# Substitutions in an antibody Fv against a Pseudomonas DUF2591 protein

The target is a DUF2591 domain-containing protein from Pseudomonas.

Target sequence: MSVVEVELRDLEGWALGWAVAQVLGVEVKLSAPHNGTYWRVALASTGYAYRPSTDWNQGGPLMDKYAKCFGMVTDSEPPKFRAFAHDAGPVGFCRIAGGSTILEAFCRALVRLHRGDVVLVPEVLVKPVEVAANAARPV

Starting Fv, with heavy (HC) and light (LC) chains each numbered sequentially: VH: QITLKESGPTLVKPTQTLTLTCTFSGFSLSSAGVDASWIRQPPGKALEWLALILQNNYKVNNPSLKSRLTVTKDTSKNQVVLTMTNMDPVDTATYYCARALGYYAFDYWGQGTLVTVSS VL: DIQMTQSPSSLSTSVGDRVTITCRASQGISSYLAWYQQKPGKAPKLLIYEASRLQSGVASRFSGSGSGTDFTFTISSLQPEDVATYFCQQARPSGRTFGQGTKLEIK

Predicted complex (target, then binder):
Amino acid sequence: MSVVEVELRDLEGWALGWAVAQVLGVEVKLSAPHNGTYWRVALASTGYAYRPSTDWNQGGPLMDKYAKCFGMVTDSEPPKFRAFAHDAGPVGFCRIAGGSTILEAFCRALVRLHRGDVVLVPEVLVKPVEVAANAARPV
Amino acid sequence: QITLKESGPTLVKPTQTLTLTCTFSGFSLSSAGVDASWIRQPPGKALEWLALILQNNYKVNNPSLKSRLTVTKDTSKNQVVLTMTNMDPVDTATYYCARALGYYAFDYWGQGTLVTVSS
Amino acid sequence: DIQMTQSPSSLSTSVGDRVTITCRASQGISSYLAWYQQKPGKAPKLLIYEASRLQSGVASRFSGSGSGTDFTFTISSLQPEDVATYFCQQARPSGRTFGQGTKLEIK
């Protein structure tokens, strides 16, 4: 499975979740597309989807541990969010990032803290893969 | 204290396969965001990056050597292993292992091991 | 493949002098550049990462600047222990290339 460079500002969805797993040491695997969906990220231990940038049950505990602050920026329509992530040390090295949601902004900030503005991700997570359903279909 | 130590043969004959092991001490390869790498330096020449293995076991090899390189990681032994096939005298170099932690620079290096390829 | 062109290839100067070494990338690398010091028979030592950030435990006389394709490494006041070869490295995650090095000597 090949990897590609992705700019942090373009990092979203399953690719962002994979990058969060990489920086936190969470073991994940790639799940093949079903019914014209993208390749997905799943926890290696349980097979459950890993999407901390959209799932508050996964992202919320990470924010509780690593978020310094976050807020809405109202200079655009629709409004955007910014979040600061820090390492859990006493006097913080921290990084800011933006996003369309609090969780997206925070997850990007967390990835930026550990990897900077360019991240390696599996190529299949950055492009949609439409599943051709009809291998048996007559010509 | 974080240390990395390369081990393996120092003399290899042409066409043989080189296997080098890097052992990490004072730090776990299973730690968040840790990548491991192999780099070599021919005598008197520039450093040449060989391969990177990401914390989650994705591998990136130098394209010019891709077919000859295998990198594996054993987190239970805190080790990374380089295997390089079909050795040639031009592969004579000091081989280093290194840690990459954030921003993809190499913050800790082993002392290196000189591997000589000759008949 | 991103090539790194480093200059000068060698430099001889006096203790206390300001030293400047440059590195040029064949294509844009943003700020993903590191600087290393290597003494004979030793492994490289990371001095600067992300173009300008000083690695922990590195003396403040070392600094780096630049972005894109043109980067500069500076020793503000050369010390005798700074005799070494200095390398730049593009630190993009998909591949790394090193400069050929600058051998720094004292007159």
């Amino acid at each position: 499975m090949s990897v590609v460079e992705v700019e942090l500002r373009d990092l979203e969805g399953w690719a962002l979740g994979w990058a969060v797993a990489q920086v936190l040491g969470v073991e994940v695997k790639l799940s093949a597309p079903h019914n014209g969906t993208y390749w997905r990220v799943a926890l290696a231990s349980t097979g459950y989807a890993y999407r901390p940038s959209t799932d508050w049950n996964q992202g919320g505990p990470l924010m509780d541990k690593y978020a310094k602050c976050f807020g809405m920026v109202t200079d655009s329509e629709p409004p955007k969010f910014r979040a600061f992530a820090h390492d859990a040390g006493p006097v913080g090295f921290c990084r800011i990032a933006g996003g369309s949601t609090i969780l997206e902004a925070f997850c990007r900030a967390l990835v930026r803290l550990h990897r900077g503005d360019v991240v390696l991700v599996p190529e299949v997570l950055v492009k949609p893969v439409e599943v051709a359903a009809n291998a048996a279909r007559p010509v | 204290q974080i240390t990395l130590k390369e081990s393996g043969p120092t003399l290899v004959k042409p066409t043989q396969t080189l296997t080098l092991t890097c052992t990490f001490s004072g730090f776990s390869l299973s730690s968040a965001g840790v990548d491991a790498s192999w780099i070599r330096q021919p005598p008197g020449k520039a450093l040449e990056w060989l391969a990177l293995i990401l914390q989650n076991n994705y591998k990136v090899n130098n394209p010019s050597l891709k077919s000859r390189l295998t990198v594996t990681k054993d987190t239970s032994k805190n080790q990374v292993v380089l295997t390089m096939t079909n050795m040639d005298p031009v592969d004579t170099a000091t081989y280093y292992c290194a840690r990459a932690l954030g921003y993809y620079a190499f913050d800790y290096w082993g002392q290196g091991t000189l591997v000589t390829v000759s008949s | 493949d991103i090539q790194m062109t480093q200059s000068p290839s060698s430099l001889s100067t006096s203790v206390g002098d300001r030293v400047t070494i440059t590195c040029r990338a064949s294509q844009g690398i943003s700020s993903y550049l590191a600087w290393y010091q290597q003494k004979p028979g030793k492994a490289p030592k990371l001095l600067i990462y992300e173009a300008s950030r000083l690695q922990s435990g590195v003396a403040s006389r070392f600094s780096g600047s630049g972005s894109g394709t043109d980067f500069t490494f500076t020793i503000s006041s050369l010390q005798p222990e700074d005799v070494a070869t200095y390398f730049c490295q593009q630190a993009r995650p998909s591949g790394r290339t090193f400069g050929q090095g600058t051998k720094l000597e004292i007159k």

Every structure and every verdict on binding here comes from computation, not measurement.

## 1. LC Y32W

What does LC Y32W, in CDR-L1, do to the starting design?

It is predicted to be harmful, so the starting design remains the parent. LC Tyr32 rests against target Asp117 and Val118 and hydrogen-bonds to their backbone. Tryptophan covers both, plus Gly116, but loses the bonds, suggesting that extra ring surface cannot replace the hydroxyl.

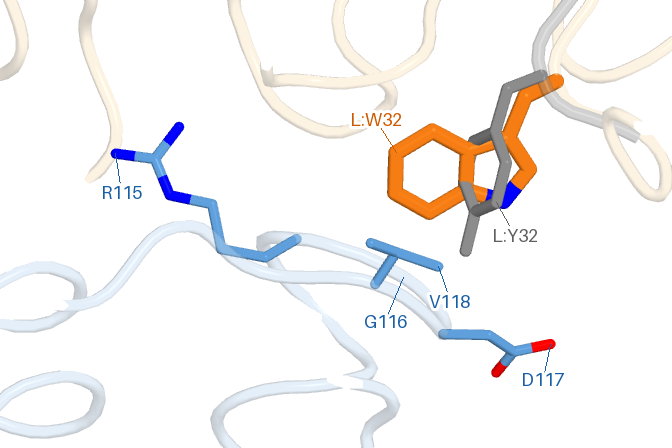
LC Y32W beside target Arg115 to Val118, with the old side chain gray, the new one orange and target residues blue. Dashes in these pictures mark polar contacts in a single prediction; only those that persist from model to model count as bonds in the text.

## 2. HC L54M, LC Y32D

How does HC L54M, in CDR-H2, fare alongside LC Y32D?

The pair is predicted to be very harmful and is dropped. In the parent, HC Leu54 meets target Leu120 while LC Tyr32 holds the target's backbone. The variant has no reliable pose. Aspartate near target Asp117 might be repelled, but neither substitution can be blamed alone.

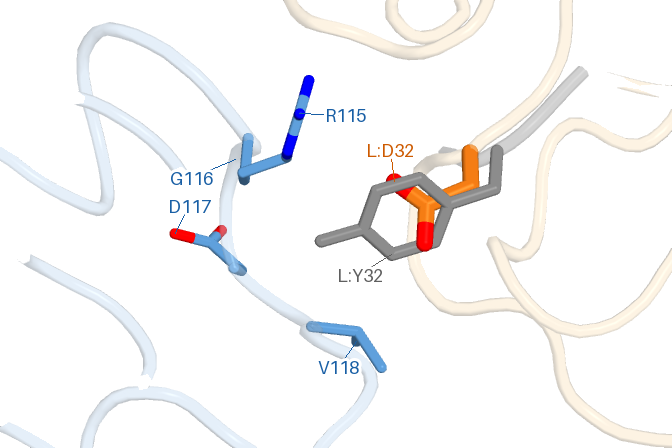
LC Y32D with target Arg115, Gly116, Asp117 and Val118.

## 3. LC P93G

What follows from LC P93G in CDR-L3?

This substitution is predicted to be harmful, and proline stays. LC Pro93 nestles against target Glu5, Val118 and Leu120, whereas glycine only grazes the first two. The pose shifts: the HC gains contact with target Pro90, Val91 and Phe93 but gives up packing on Trp18, Leu24 and Leu120. Proline's rigid ring probably helps seat the Fv.

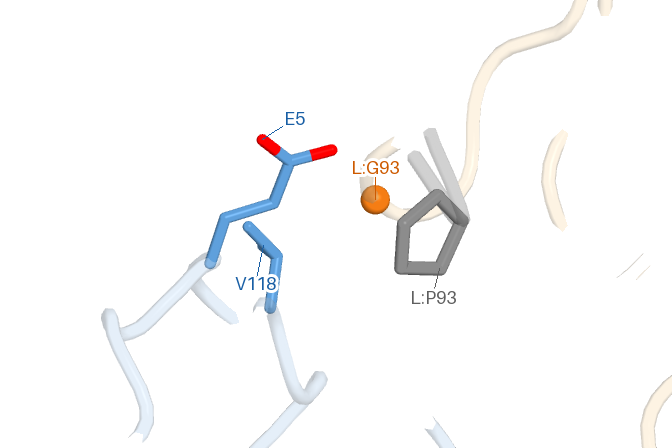
LC P93G near target Glu5 and Val118, with the parent laid onto the new pose.

## 4. HC G33E, HC N56W, LC Y32K

What is the net effect of HC G33E in CDR-H1, HC N56W in CDR-H2 and LC Y32K?

Together they are predicted to be harmless but no better, so the parent stands. HC Glu33 hydrogen-bonds to target His114, where glycine made only faint contacts nearby. HC Trp56 trades asparagine's contact with target Trp18 for a bond to Gln22 and packing on Glu27. LC Lys32 still touches target Val118 but lacks tyrosine's backbone bonds, and links to target Arg95 and Phe93 disappear. Gains and losses may cancel.

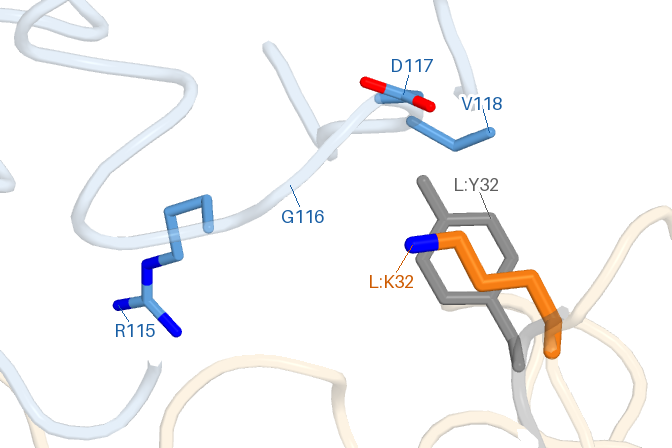
LC Y32K with target Arg115 to Val118.

## 5. LC Y32H, LC P93H

How does the Fv respond to two histidines, LC Y32H and P93H?

They are predicted to be severely harmful, and neither is kept. The original tyrosine and proline both lie against target Val118, so replacing them together may undo that patch. No dependable pose shows what the histidines do.

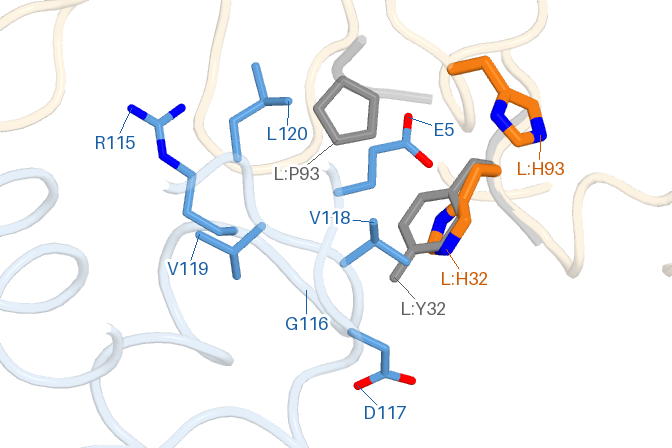
LC Y32H and P93H laid onto the parent's pose, near target Glu5 and Arg115 to Leu120.

## 6. HC D35E, HC V60A, LC I29R

What comes of HC D35E in CDR-H1, HC V60A in CDR-H2 and LC I29R in CDR-L1?

Predicted to be very harmful, this set is discarded. In the parent, HC Asp35 forms a salt bridge with target Arg115, HC Val60 skims target Val3 and Leu120, and LC Ile29 has no lasting target contact. A longer acid could misplace the bridge, or arginine could disturb its own loop, but without a trustworthy pose the cause stays open.

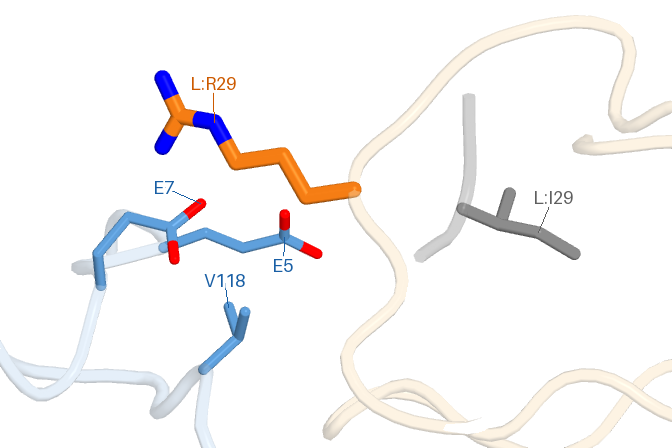
LC I29R with target Glu5, Glu7 and Val118.

## 7. HC Y58L, HC V60A, HC G102R

What comes of HC Y58L and V60A in CDR-H2, joined by G102R in CDR-H3?

The combination is predicted to be helpful and becomes the parent. HC Gly102 hardly reaches target His114; arginine packs against it, hydrogen-bonds to it and forms a salt bridge with target Asp87. HC Leu58 keeps tyrosine's nonpolar target partners, Met1, Val3, Trp18 and Pro122, while HC Ala60 stays as peripheral as valine.

Elsewhere, HC Gln55 and Asn56 gain bonds to the backbone of target Val28, although packing on target Trp18 by HC Asn56 and the bond from HC Tyr103 to target Arg95 are among the losses. The new charge pair is a plausible contributor, but it is not tested alone.

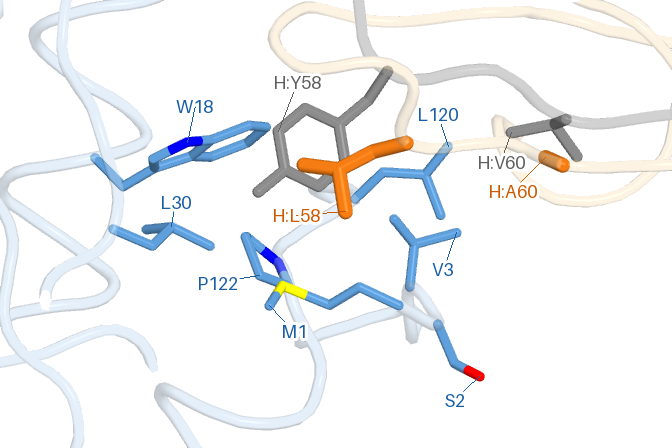
HC Y58L and V60A with target residues including Met1, Val3, Trp18, Leu120 and Pro122.

## 8. HC A32H, HC D35Y, HC L54W

How do the larger side chains of HC A32H and D35Y in CDR-H1 and L54W in CDR-H2 perform?

They are predicted to be harmful and are not carried forward. HC Ala32 sits against target Gly25, while histidine only brushes that region. HC Tyr35 touches target Arg115 without aspartate's salt bridge, and HC Trp54 meets target Leu120 as leucine does. HC Gln55 also loses its bond to target Val28. The missing charge, crowding or both may be responsible.

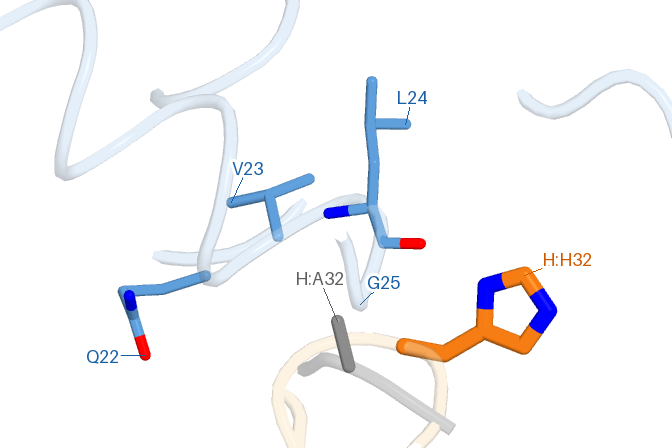
HC A32H near target Gln22 to Gly25, with the parent laid onto the new pose.

## 9. HC Q55S, LC L33F, LC G95S

Where do HC Q55S in CDR-H2, LC L33F in CDR-L1 and LC G95S in CDR-L3 leave the design?

About where it was: they are predicted to be harmless, and the parent is retained. HC Gln55 hydrogen-bonds to target Gln22 and the Val28 backbone, whereas the shorter serine scarcely reaches Gln22. Neither LC position steadily touches the target, before or after. Other backbone bonds go, and HC Leu58 gains contact with target Val121. The contacts do not explain why the losses cost so little.

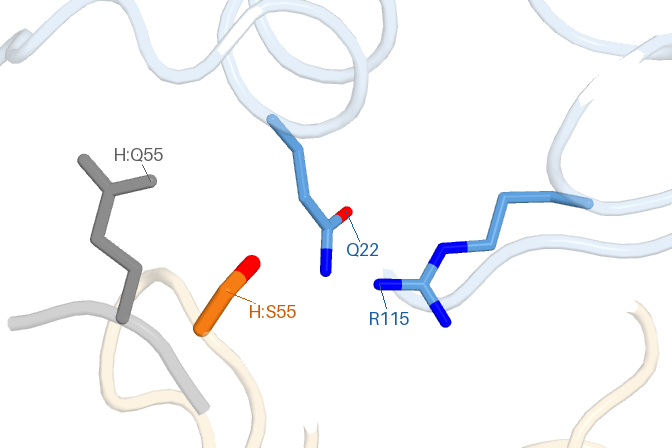
HC Q55S with target Gln22 and Arg115, the parent laid onto the new pose.

## 10. HC A32S, HC N56L

What happens with HC A32S in CDR-H1 and N56L in CDR-H2?

This pair is predicted to be helpful, making a new parent. HC Leu56 exchanges asparagine's bond to the target Val28 backbone for packing against Trp18, Lys29 and Leu30. HC Ser32 touches target Gly25 more lightly than alanine does, and the backbone bond from HC Tyr104 moves from target Leu120 to Val118. Covering nonpolar surface with leucine may explain the gain, though serine's share is unknown.

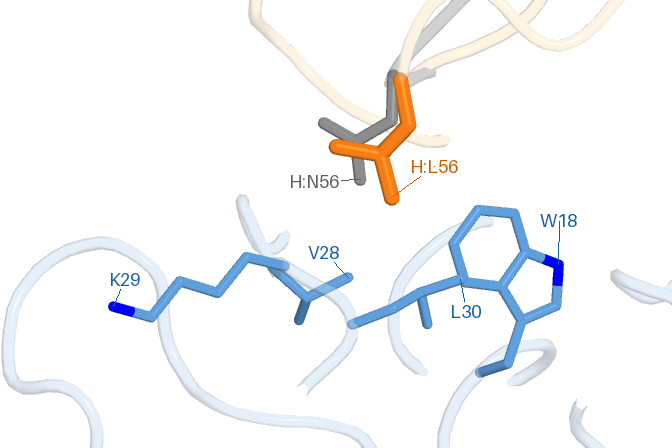
HC N56L with target Trp18, Val28, Lys29 and Leu30.

## 11. HC Y104H, LC R92T

What happens with HC Y104H in CDR-H3 and LC R92T in CDR-L3?

The change is predicted to be strongly harmful and is set aside. HC Tyr104 lies against target Arg115 and bonds to the Val118 backbone, while LC Arg92 forms a salt bridge with target Glu5. Histidine is shorter and threonine uncharged, so both anchors may fail, but the variant's pose is too uncertain to tell.

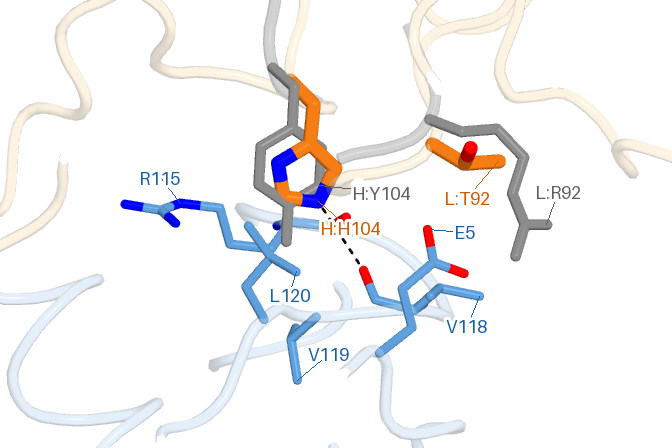
HC Y104H and LC R92T with target Glu5, Arg115 and Val118 to Leu120.

## 12. HC Y104Q

How does HC Y104Q fare on its own?

It is predicted to be very harmful, so tyrosine remains. Glutamine makes only glancing contact with target Arg115 and lacks the bond to Val118. HC Arg102 also loses its bonds to target Asp87 and His114, and a new salt bridge from LC Arg92 to target Glu7 does not compensate. Tyrosine appears to help position CDR-H3 as well as making its own contacts.

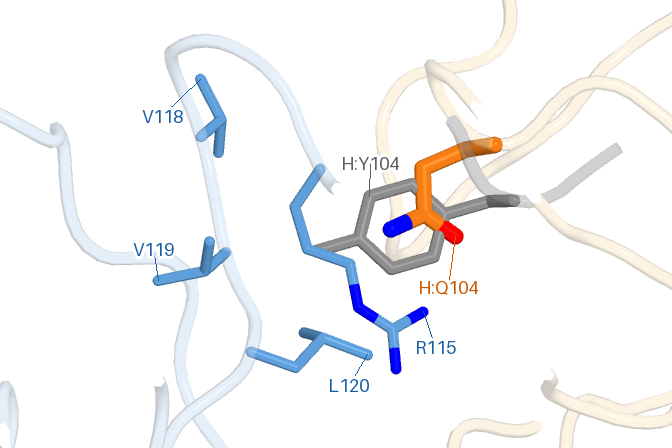
HC Y104Q with target Arg115 and Val118 to Leu120.

## 13. LC S94Y

What does LC S94Y do in CDR-L3?

Tyrosine is predicted to be harmful here, leaving the parent unchanged. LC Ser94 hydrogen-bonds to target Glu5 through both backbone and side chain. Tyrosine keeps the backbone bond and adds packing on target Leu120, but loses the side-chain bond. A hydroxyl close to the backbone seems to suit this carboxylate better.

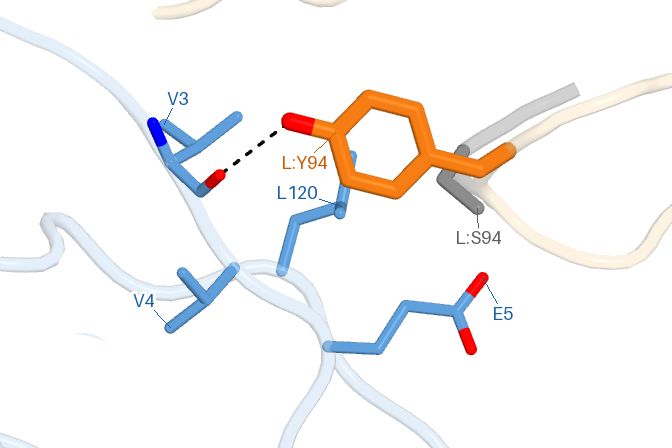
LC S94Y with target Val3, Val4, Glu5 and Leu120.

## 14. HC L54I

What does HC L54I do in CDR-H2?

The substitution is predicted to be helpful and is kept. Isoleucine gives up leucine's packing on target Leu120 and only skims Val3 and Trp18. HC Leu52 now meets target Leu120 and HC Tyr104 settles against target Val118, although HC Arg102 loses its bond to target His114. Branching nearer the backbone may let neighbours fit better, making the benefit indirect.

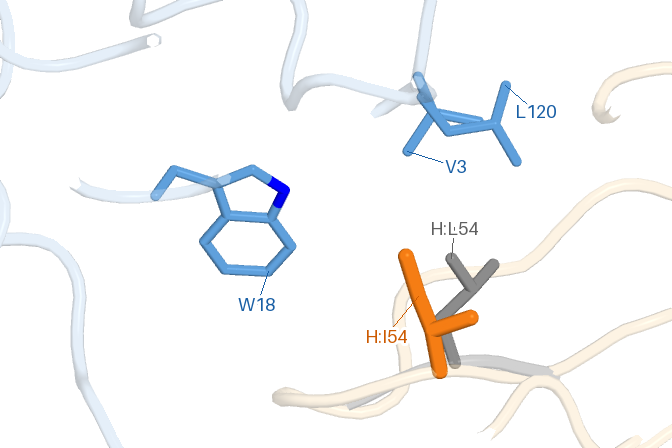
HC L54I with target Val3, Trp18 and Leu120.

## The resulting design

Variant 14 is the best overall. It carries HC A32S, L54I, N56L, Y58L, V60A and G102R with the original LC. It is predicted to be far better than the start, and its interface is modelled with confidence.

Final sequence: VH: QITLKESGPTLVKPTQTLTLTCTFSGFSLSSSGVDASWIRQPPGKALEWLALIIQLNLKANNPSLKSRLTVTKDTSKNQVVLTMTNMDPVDTATYYCARALRYYAFDYWGQGTLVTVSS VL: DIQMTQSPSSLSTSVGDRVTITCRASQGISSYLAWYQQKPGKAPKLLIYEASRLQSGVASRFSGSGSGTDFTFTISSLQPEDVATYFCQQARPSGRTFGQGTKLEIK

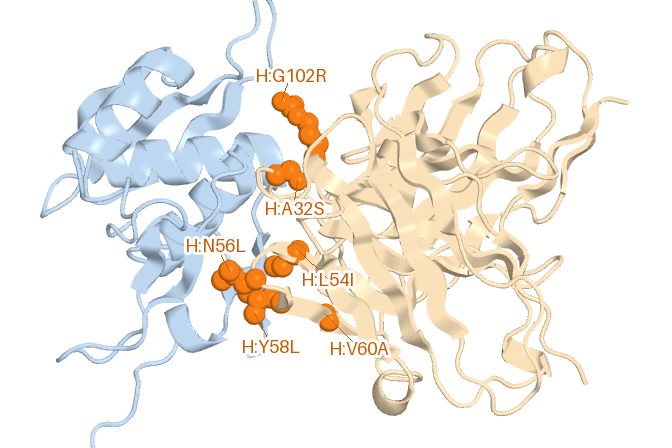
The whole final complex, with the target pale blue, the binder pale orange and side chains that differ from the start as orange spheres.

## What this target wants

The predictions favor tyrosines along target Arg115 to Val118, where HC Tyr103, HC Tyr104 and LC Tyr32 combine packing with hydrogen bonds. Single substitutions support the last two. Near target Glu5, they favor rigid LC Pro93 and small, polar LC Ser94.

Complementary charges flank this core: LC Arg92 with target Glu5, LC Glu50 with target Arg95, and HC Arg102 with target Asp87. Around target Trp18, the predictions favor medium-sized aliphatic side chains at HC 54, 56 and 58. Of these charged and aliphatic choices, only HC Ile54 is tested alone.

The predictions argue against glutamine at HC 104, tryptophan at LC 32, glycine at LC 93 and tyrosine at LC 94. Replacing HC Asp35 also looks risky, although both variants that do so carry other substitutions.